Mutating a nanobody against an archaeal DUF504 protein

The target is the DUF504 domain-containing protein from Euryarchaeota archaeon.

Target sequence: MGEPLFPRDVLNRIKWTSGSSLTRAQVVILHRGAPGDRKKIPGSQIISVGHLFFETTEATIPLHRILEIWYDGKLLFDRGSVRNKESD

Starting nanobody, numbered sequentially along its chain: QVQLQESGGGLVQAGGSLRLSCVASGRISSSDLGVWFRQAPGKERKFVAAISDDLTQYAESVKGRFTISRDNAKNTVHLQMNSLKPEDTAVYYCHSENIDTLREYWGKGTQVTVSS

Modelled complex:
């Protein structure tokens, strides 16, 4: 049984809903070595969304690394409650 | 602590097959992400295939030729590589990621060389 809300579902909803566009989205991923271990990926860089990974112009990234998804400044996905915020 | 060990690499003629294995020395859940990446000389590491529970995903360049599978009883992820091409030549890395904690583990890699 899957979770009620997955980052893949959120991204696909943005991509396929009339009047929506990934270009207005921003994805925050866990990225060790970046400030705060976070990296912002503009939705305009997203090429494809697979079952387990999404592809950007720079990398292929596991969907499970997505911490937040924002659309037009509104938070649509937040993984924070299930994560160990103090260590990896 | 999980350690990953790849095996099954080697030299093979174009059109041939190889089967890679990645054995984990620790507890791995079937829902954890199991991944193969590869890195050709002078190029960036690239995604090849992934598995989590019943879900699989393949890079377009290997779809239909490669099959990822998992044997949970043996803590092993496999990559069956058929119809190999010289462009498949690379070091193949096993990668695992805990789906809840996002802790990740990497193997040291195994060389696959496909001769024409």
């Amino acid at each position: 049984m899957g979770e009620p809300l997955f980052p893949r579902d959120v991204l696909n909803r943005i991509k396929w809903t009339s009047g929506s566009s990934l270009t207005r989205a921003q994805v925050v991923i866990l990225h060790r070595g970046a400030p705060g271990d976070r990296k912002k990926i503009p939705g305009s860089q997203i090429i494809s969304v697979g079952h387990l990974f999404f592809e950007t112009t720079e990398a292929t990234i596991p969907l499970h690394r997505i911490l937040e998804i924002w659309y037009d400044g509104k938070l649509l996905f937040d993984r924070g409650s299930v994560r160990n915020k103090e260590s990896d | 602590q999980v350690q990953l060990q790849e095996s099954g690499g080697g030299l093979v003629q174009a059109g041939g097959s190889l089967r890679l294995s990645c054995v984990a020395s620790g507890r791995i859940s079937s829902s954890d992400l199991g991944v193969w990446f590869r890195q050709a000389p002078g190029k960036e590491r690239k995604f090849v295939a992934a598995i989590s529970d019943d879900l699989t995903q393949y890079a377009e360049s290997v779809k239909g030729r490669f099959t990822i599978s998992r044997d949970n009883a043996k803590n092993t992820v496999h990559l069956q590589m058929n119809s190999l091409k010289p462009e498949d030549t690379a070091v193949y890395y096993c990668h695992s990621e805990n789906i809840d904690t996002l802790r990740e583990y990497w193997g040291k890699g195994t060389q696959v060389t496909v001769s024409s």

All structures and binding effects here are computed, and would need experiments to confirm them.

What does Q57S/I99D do to the starting nanobody, the first baseline? It is predicted to be very harmful. The binder's Gln57, in CDR2, hydrogen-bonds to the backbone of target His51, Leu52 and Phe53, while its Ile99, in CDR3, rests against target His64. Serine may be too short for those bonds, and aspartate replaces a nonpolar surface with a charge. The design has no reliable docked structure and is set aside.

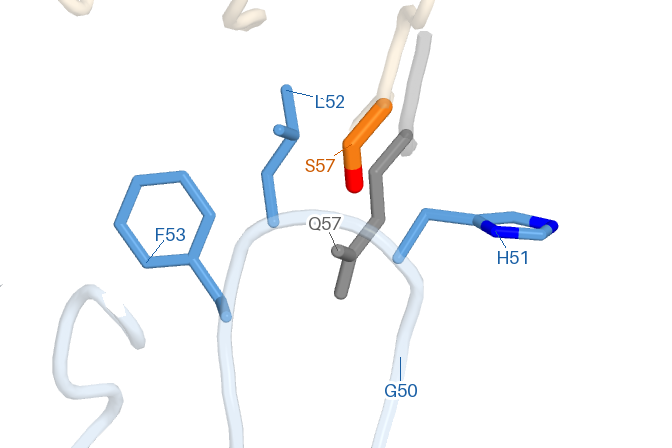
Q57S is shown with the old side chain in gray, the new in orange, and target Gly50, His51, Leu52 and Phe53 in blue. These views use one predicted model apiece and draw its polar contacts as dashes; a bond that most other predictions lack is treated as absent in the text.

How does L33Y/Q57F/E97W fare? Predicted affinity is far lower. In the baseline, Leu33 of CDR1 nestles among target Leu52, Phe53, Pro62 and His64, and Glu97 of CDR3 forms a salt bridge with target Arg65. The aromatic replacements may crowd the site while removing polar partners, but their placement is uncertain.

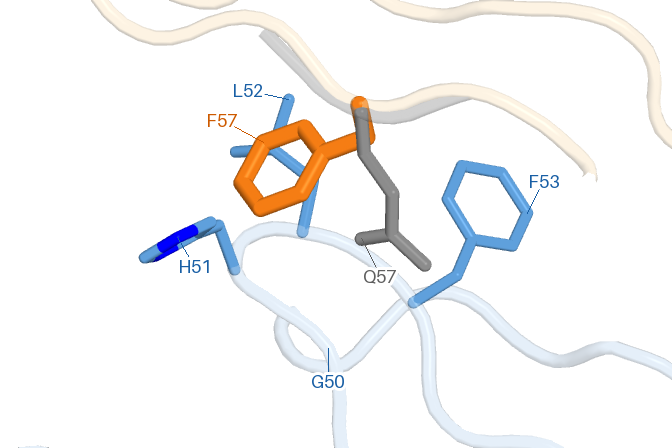
Q57F is overlaid on the earlier pose, beside target Gly50 to Phe53.

What about L33S/Q57I? This pair is expected to hurt badly, and no dependable binding geometry emerges. Serine offers little of the hydrophobic surface of binder Leu33, and the isoleucine side chain cannot hydrogen-bond as Gln57 does. Either loss could be responsible.

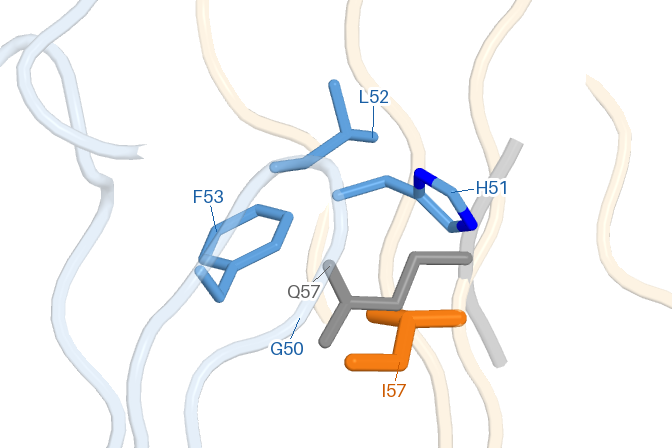
Q57I appears with target Gly50, His51, Leu52 and Phe53.

What follows from Q57Y/D100W? It is predicted to destabilize the complex greatly, leaving the binding mode unresolved. Asp100, in the binder's CDR3, only grazes target Arg79, so it has little contact to lose. Disruption of binder Gln57's hydrogen bonds seems the likelier cause, although the bulky tryptophan cannot be excluded.

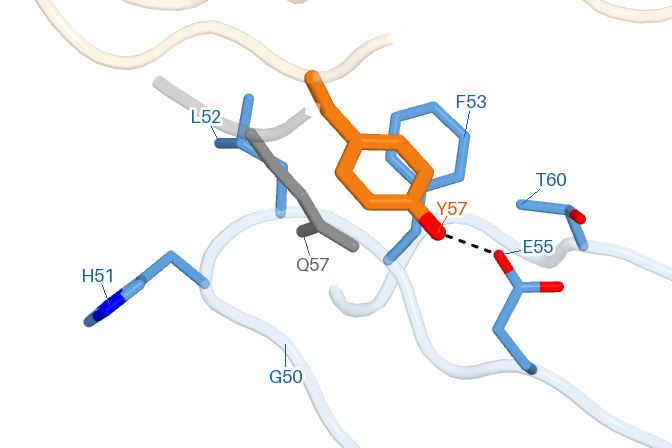
Q57Y is drawn with target Gly50 to Phe53, Glu55 and Thr60.

How does I28L/D100Y/L102F compare? It is predicted to be helpful and becomes the baseline. In CDR3, Phe102 keeps leucine's contacts with target Leu30, His64 and Arg79, adds packing against Arg65, and makes a backbone hydrogen bond to Arg32. A broad, flat ring plausibly suits these histidine and arginine surfaces. Binder Tyr100 still only skims target Arg79, and position 28 in CDR1 has no lasting contact before or after. The contacts point to Phe102, but its effect is not isolated.

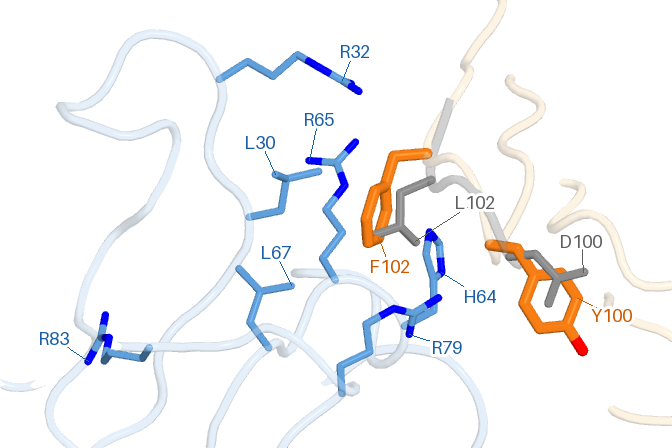
L102F and D100Y are shown among target Leu30, Arg32, His64, Arg65, Arg79 and Arg83.

What happens with L33M/S52V? Predicted affinity is much higher, and both mutations join the baseline. Binder Met33 meets the same target residues as leucine did, Leu52, Phe53, Pro62 and His64, and its flexible, unbranched chain may fit them more closely. In CDR2, valine replaces a polar serine against target Leu52, probably a better hydrophobic match. Elsewhere, binder Ile99 and Tyr100 gain contact with target Pro4, and Tyr100 adds a backbone hydrogen bond to target Arg79. The credit cannot be divided between the mutations.

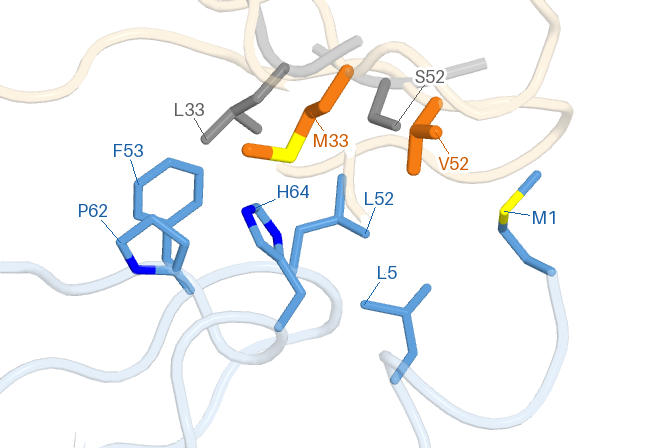
L33M and S52V appear with target Met1, Leu5, Leu52, Phe53, Pro62 and His64.

Where does Q57W/E97M/I99V lead? It is predicted to be very harmful, so the baseline stands. Binder Glu97 now hydrogen-bonds to target His64 as well as pairing with Arg65, and uncharged methionine is a poor substitute in both roles. Tryptophan is unlikely to reproduce binder Gln57's bonds, while valine trims the side chain lying against target Pro4 and His64. These remain inferences, since the new complex is poorly defined.

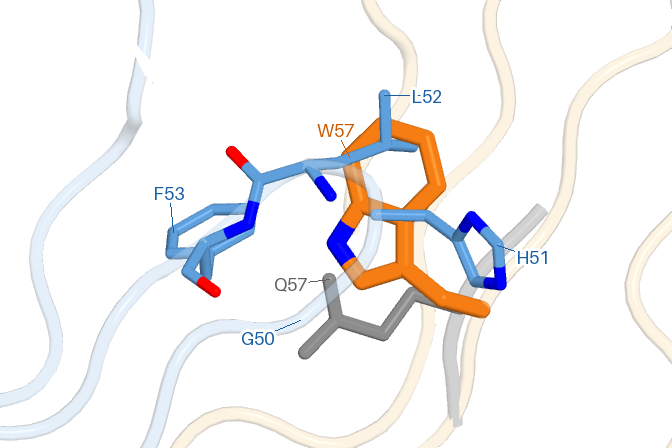
Q57W is superimposed on the earlier pose, with target Gly50 to Phe53.

What is the effect of N98S/T101A? These CDR3 mutations are expected to hurt severely. Binder Asn98 only brushes target His64 and Glu86, and binder Thr101 lies against that same glutamate. Such modest contacts do not explain why the design cannot be placed reliably. The two residues may help shape the loop.

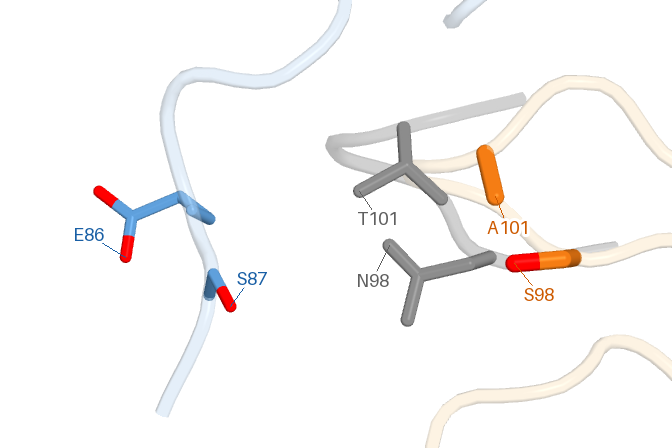
T101A and N98S are drawn with target Glu86 and Ser87.

How does the complex respond to V52M/Q57T? Predicted affinity drops sharply, and the model settles on no trustworthy arrangement. Threonine is polar but probably too short to reach the target backbone as binder Gln57 does. Methionine lengthens the side chain facing target Leu52, though its own effect cannot be separated.

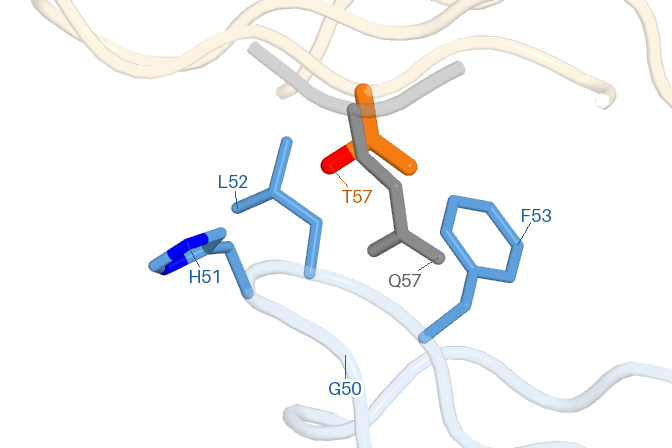
Q57T is shown beside target Gly50, His51, Leu52 and Phe53.

And M33T/Q57Y/N98T? The combination is predicted to destabilize the complex strongly. A short, branched threonine would probably underfill the space that binder Met33 occupies by target Phe53 and Pro62. Tyrosine again removes the amide at binder position 57, and the lightly engaged Asn98 changes too. The new contacts are too uncertain to describe.

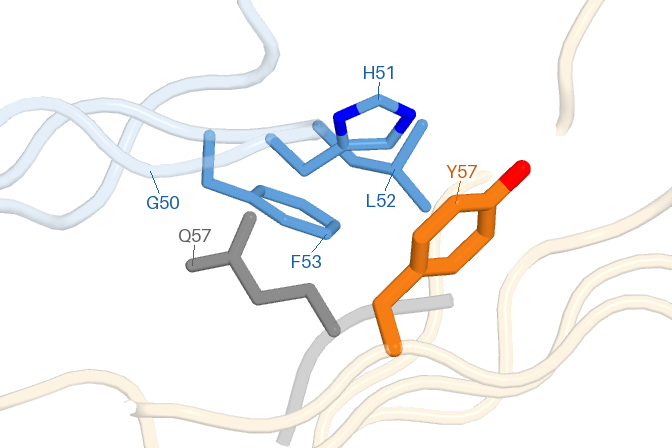
Q57Y appears alongside target Gly50 to Phe53.

What does D53G/Y100D change? Predicted affinity is lower, and the baseline is kept. Binder Tyr100 lies against target Pro4, Arg83 and Glu86. Aspartate retains the backbone hydrogen bond to target Arg79 but gives up that packing and brings a negative charge near target Glu3 and Glu86, which probably repel it. In CDR2, glycine loses a faint contact with target Met1. Binder Phe102 also loses target Arg65, while binder Leu55 gains target Leu5.

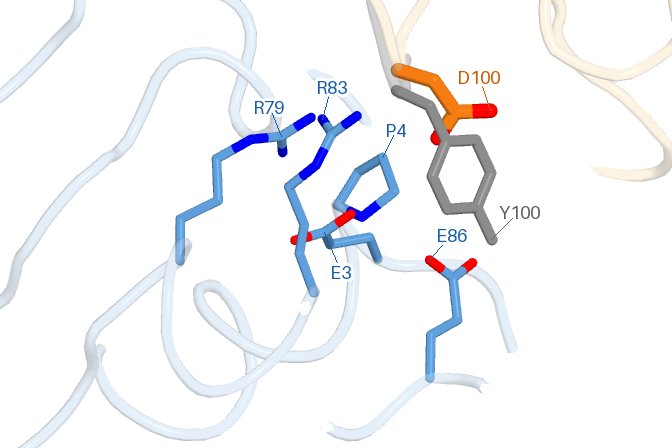
Y100D is drawn among target Glu3, Pro4, Arg79, Arg83 and Glu86.

How does D53V/F102R turn out? It is predicted to be very harmful. Of the target residues that binder Phe102 rests on, Leu30, His64, Arg65 and Arg79, arginine keeps only Leu30. It makes a backbone hydrogen bond to target Arg32, but its positive charge sits close to Arg79, a likely source of repulsion. Binder Val53 makes no persistent contact, and Met33 loses its hold on target Pro62.

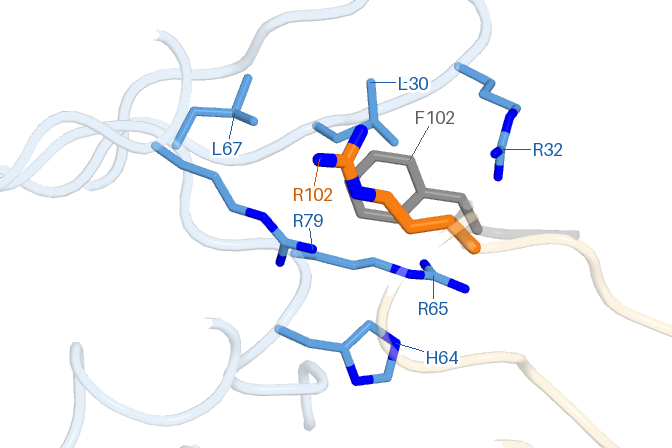
F102R is shown with target Leu30, Arg32, His64, Arg65, Leu67 and Arg79.

What comes of A50V/E97N? Predicted affinity is far lower, with no credible docking. Ala50, in the binder's CDR2, sits against target Phe53, where there may be no room for valine. Asparagine is shorter than binder Glu97 and neutral, so it cannot preserve the salt bridge to target Arg65.

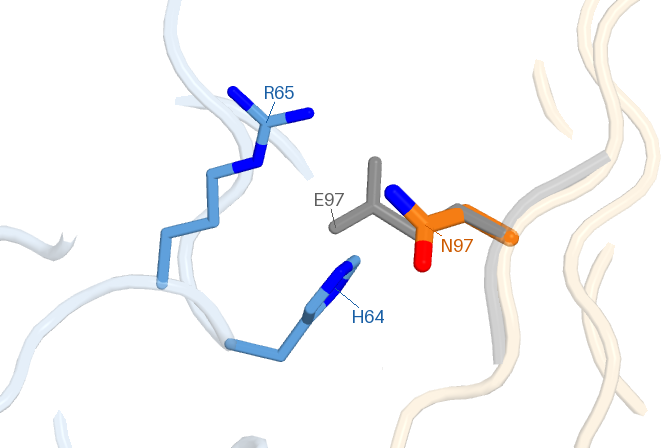
E97N is laid onto the earlier pose, next to target His64 and Arg65.

What does S31P/D53P/N98Q do? It is expected to hurt greatly, and the bound orientation becomes uncertain. The contacts offer little explanation, because binder Ser31 in CDR1 has no steady partner, and Asp53 and Asn98 touch the target only lightly. Proline restricts the backbone, so distortion of CDR1 or CDR2 is one possibility.

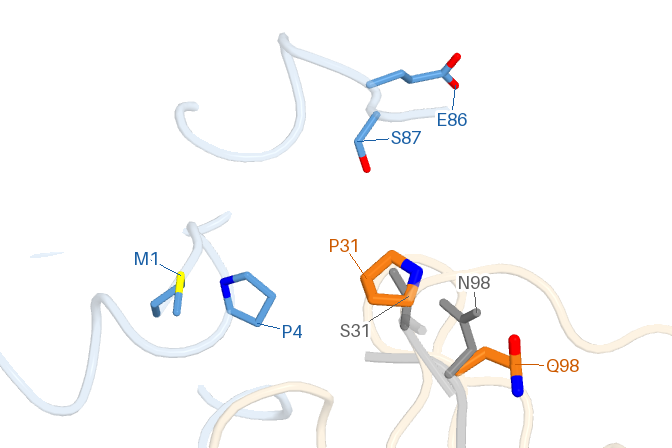
N98Q and S31P appear with target Met1, Pro4, Glu86 and Ser87.

How does F102L/E104D measure up? It is predicted to be harmful. Leucine at binder position 102 still meets target Leu30, His64 and Arg79 and makes a backbone hydrogen bond to Arg32, but loses Arg65. Binder Glu104, also in CDR3, forms a salt bridge with that same Arg65, whereas the shorter aspartate hardly reaches it. Length therefore seems to matter along with charge. Binder Met33 also parts from target Pro62.

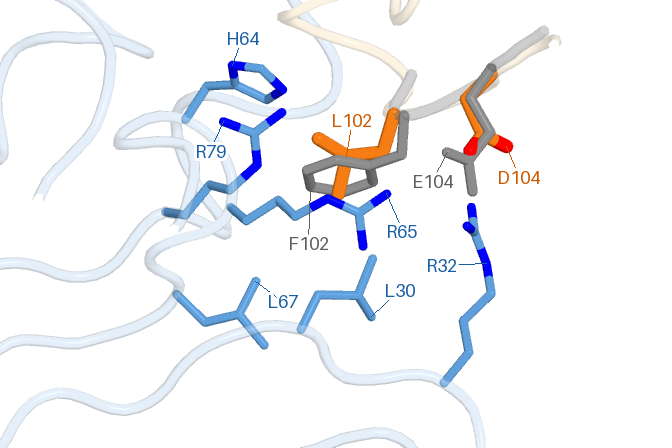
F102L and E104D are drawn with target Leu30, Arg32, His64, Arg65, Leu67 and Arg79.

What about V35Y/T56S/I99Y? It is predicted to destabilize the complex severely. Val35 in the binder's CDR1 touches target Phe53, and binder Ile99 fits against target Pro4 and His64. Tyrosine may be too large at either site, though there is no reliable structure to check this against. Thr56, in CDR2, has only glancing contact with target His51 and Leu52 to lose.

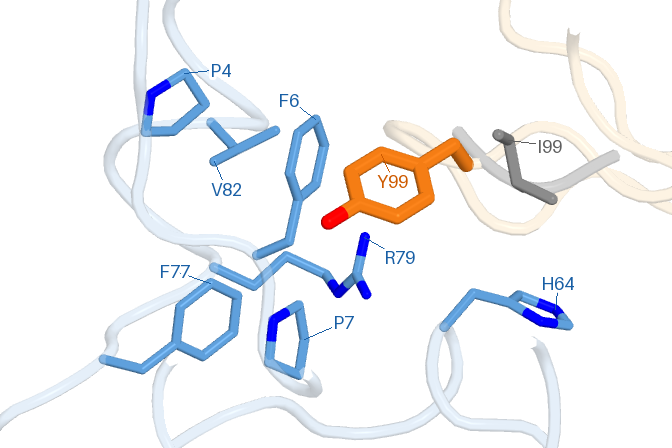
I99Y is shown among target Pro4, Phe6, Pro7, His64, Phe77, Arg79 and Val82.

How does M33Y/L55F perform? Predicted affinity is much lower, and the binder's position is left in doubt. Binder Met33 and Leu55, the latter in CDR2, both lean on target Leu52, and rigid rings may overfill the space around it. This agrees with the earlier design carrying Tyr33, although neither tests it alone.

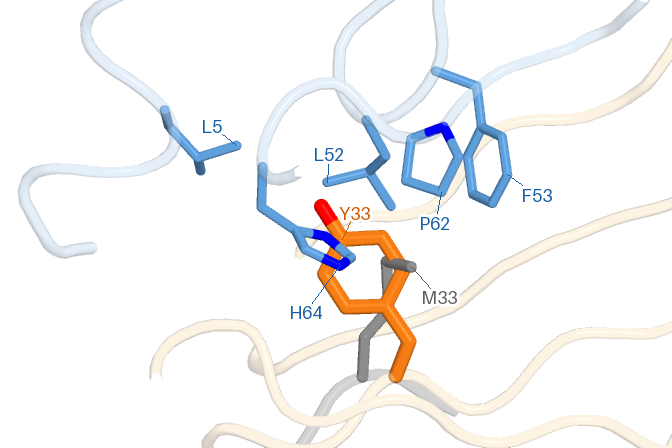
M33Y appears with target Leu5, Leu52, Phe53, Pro62 and His64.

What results from D53L/E97Y? It is predicted to be very harmful and yields no convincing complex. Binder Asp53 scarcely meets target Met1, so suspicion falls mainly on position 97, where tyrosine removes the charge paired with target Arg65 and adds bulk beside His64.

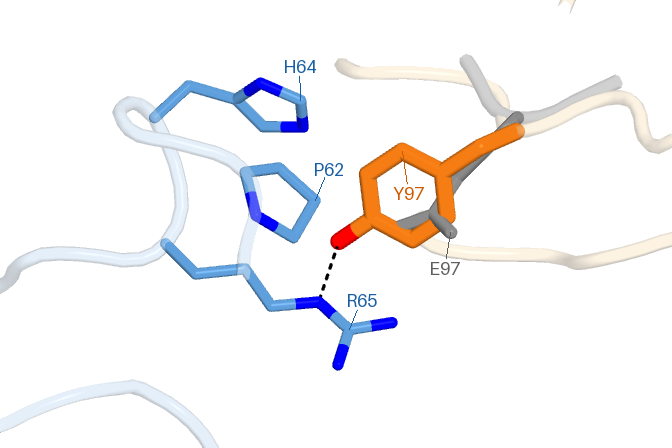
E97Y is overlaid on the earlier pose, with target Pro62, His64 and Arg65.

What happens with V52L/D54S? It is predicted to stabilize the complex and becomes the baseline. The binder's new Leu52 keeps valine's contact with the target's Leu52 and also reaches target Leu5, plausibly extending the hydrophobic patch. Binder Gln57 stops packing against target Leu52 but retains its hydrogen bonds. Position 54 in CDR2 has no sustained contact as either residue, though an indirect contribution is possible.

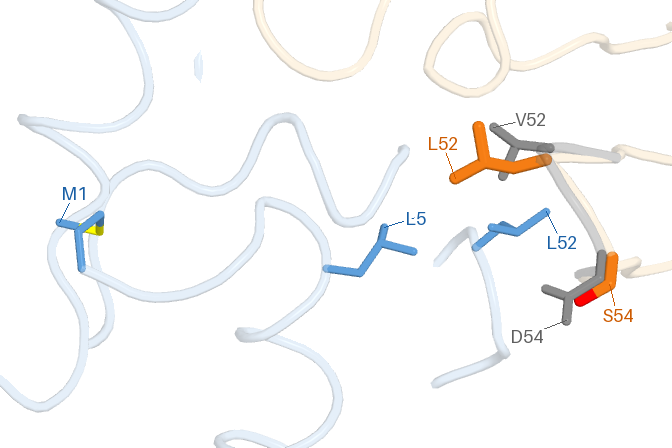
V52L and D54S are drawn with target Met1, Leu5 and Leu52.

Which design is best overall? It carries I28L/L33M/S52L/D54S/D100Y/L102F. Its predicted affinity is far higher than the starting nanobody's, and its interface is modelled with confidence.

Its sequence: QVQLQESGGGLVQAGGSLRLSCVASGRLSSSDMGVWFRQAPGKERKFVAAILDSLTQYAESVKGRFTISRDNAKNTVHLQMNSLKPEDTAVYYCHSENIYTFREYWGKGTQVTVSS

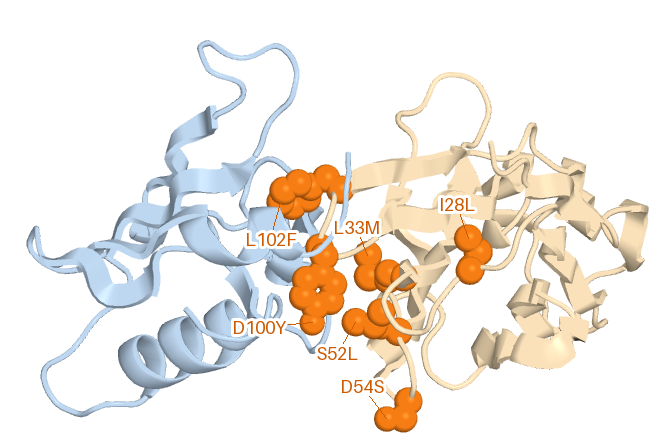
The whole final complex shows the target in pale blue and the binder in pale orange, with side chains that differ from the start as orange spheres.

What does this target want from a binder? Around target Leu52 and Phe53, the predictions favor a close-fitting hydrophobic surface: flexible methionine at binder position 33, leucines at 52 and 55, compact Val35 and Ala50, and the framework rings Phe37 and Phe47. They also favor binder Gln57 for bonding to the target backbone. Every design replacing it has much lower predicted affinity, although it is never mutated alone.

Around target His64, Arg65 and Arg79, the predictions favor glutamates at binder positions 97 and 104 for salt bridges, isoleucine at 99, and aromatic Tyr100 and Phe102 for packing. They argue against a negative charge at 100, a positive one at 102, a shorter acid at 104, and rings at 33, 35, 55, 57, 97 or 99. Designs that add loop prolines or replace binder Asn98 also fare poorly, despite changing little direct contact. Because every mutation comes with others, these preferences are firmer for the combinations than for any single residue.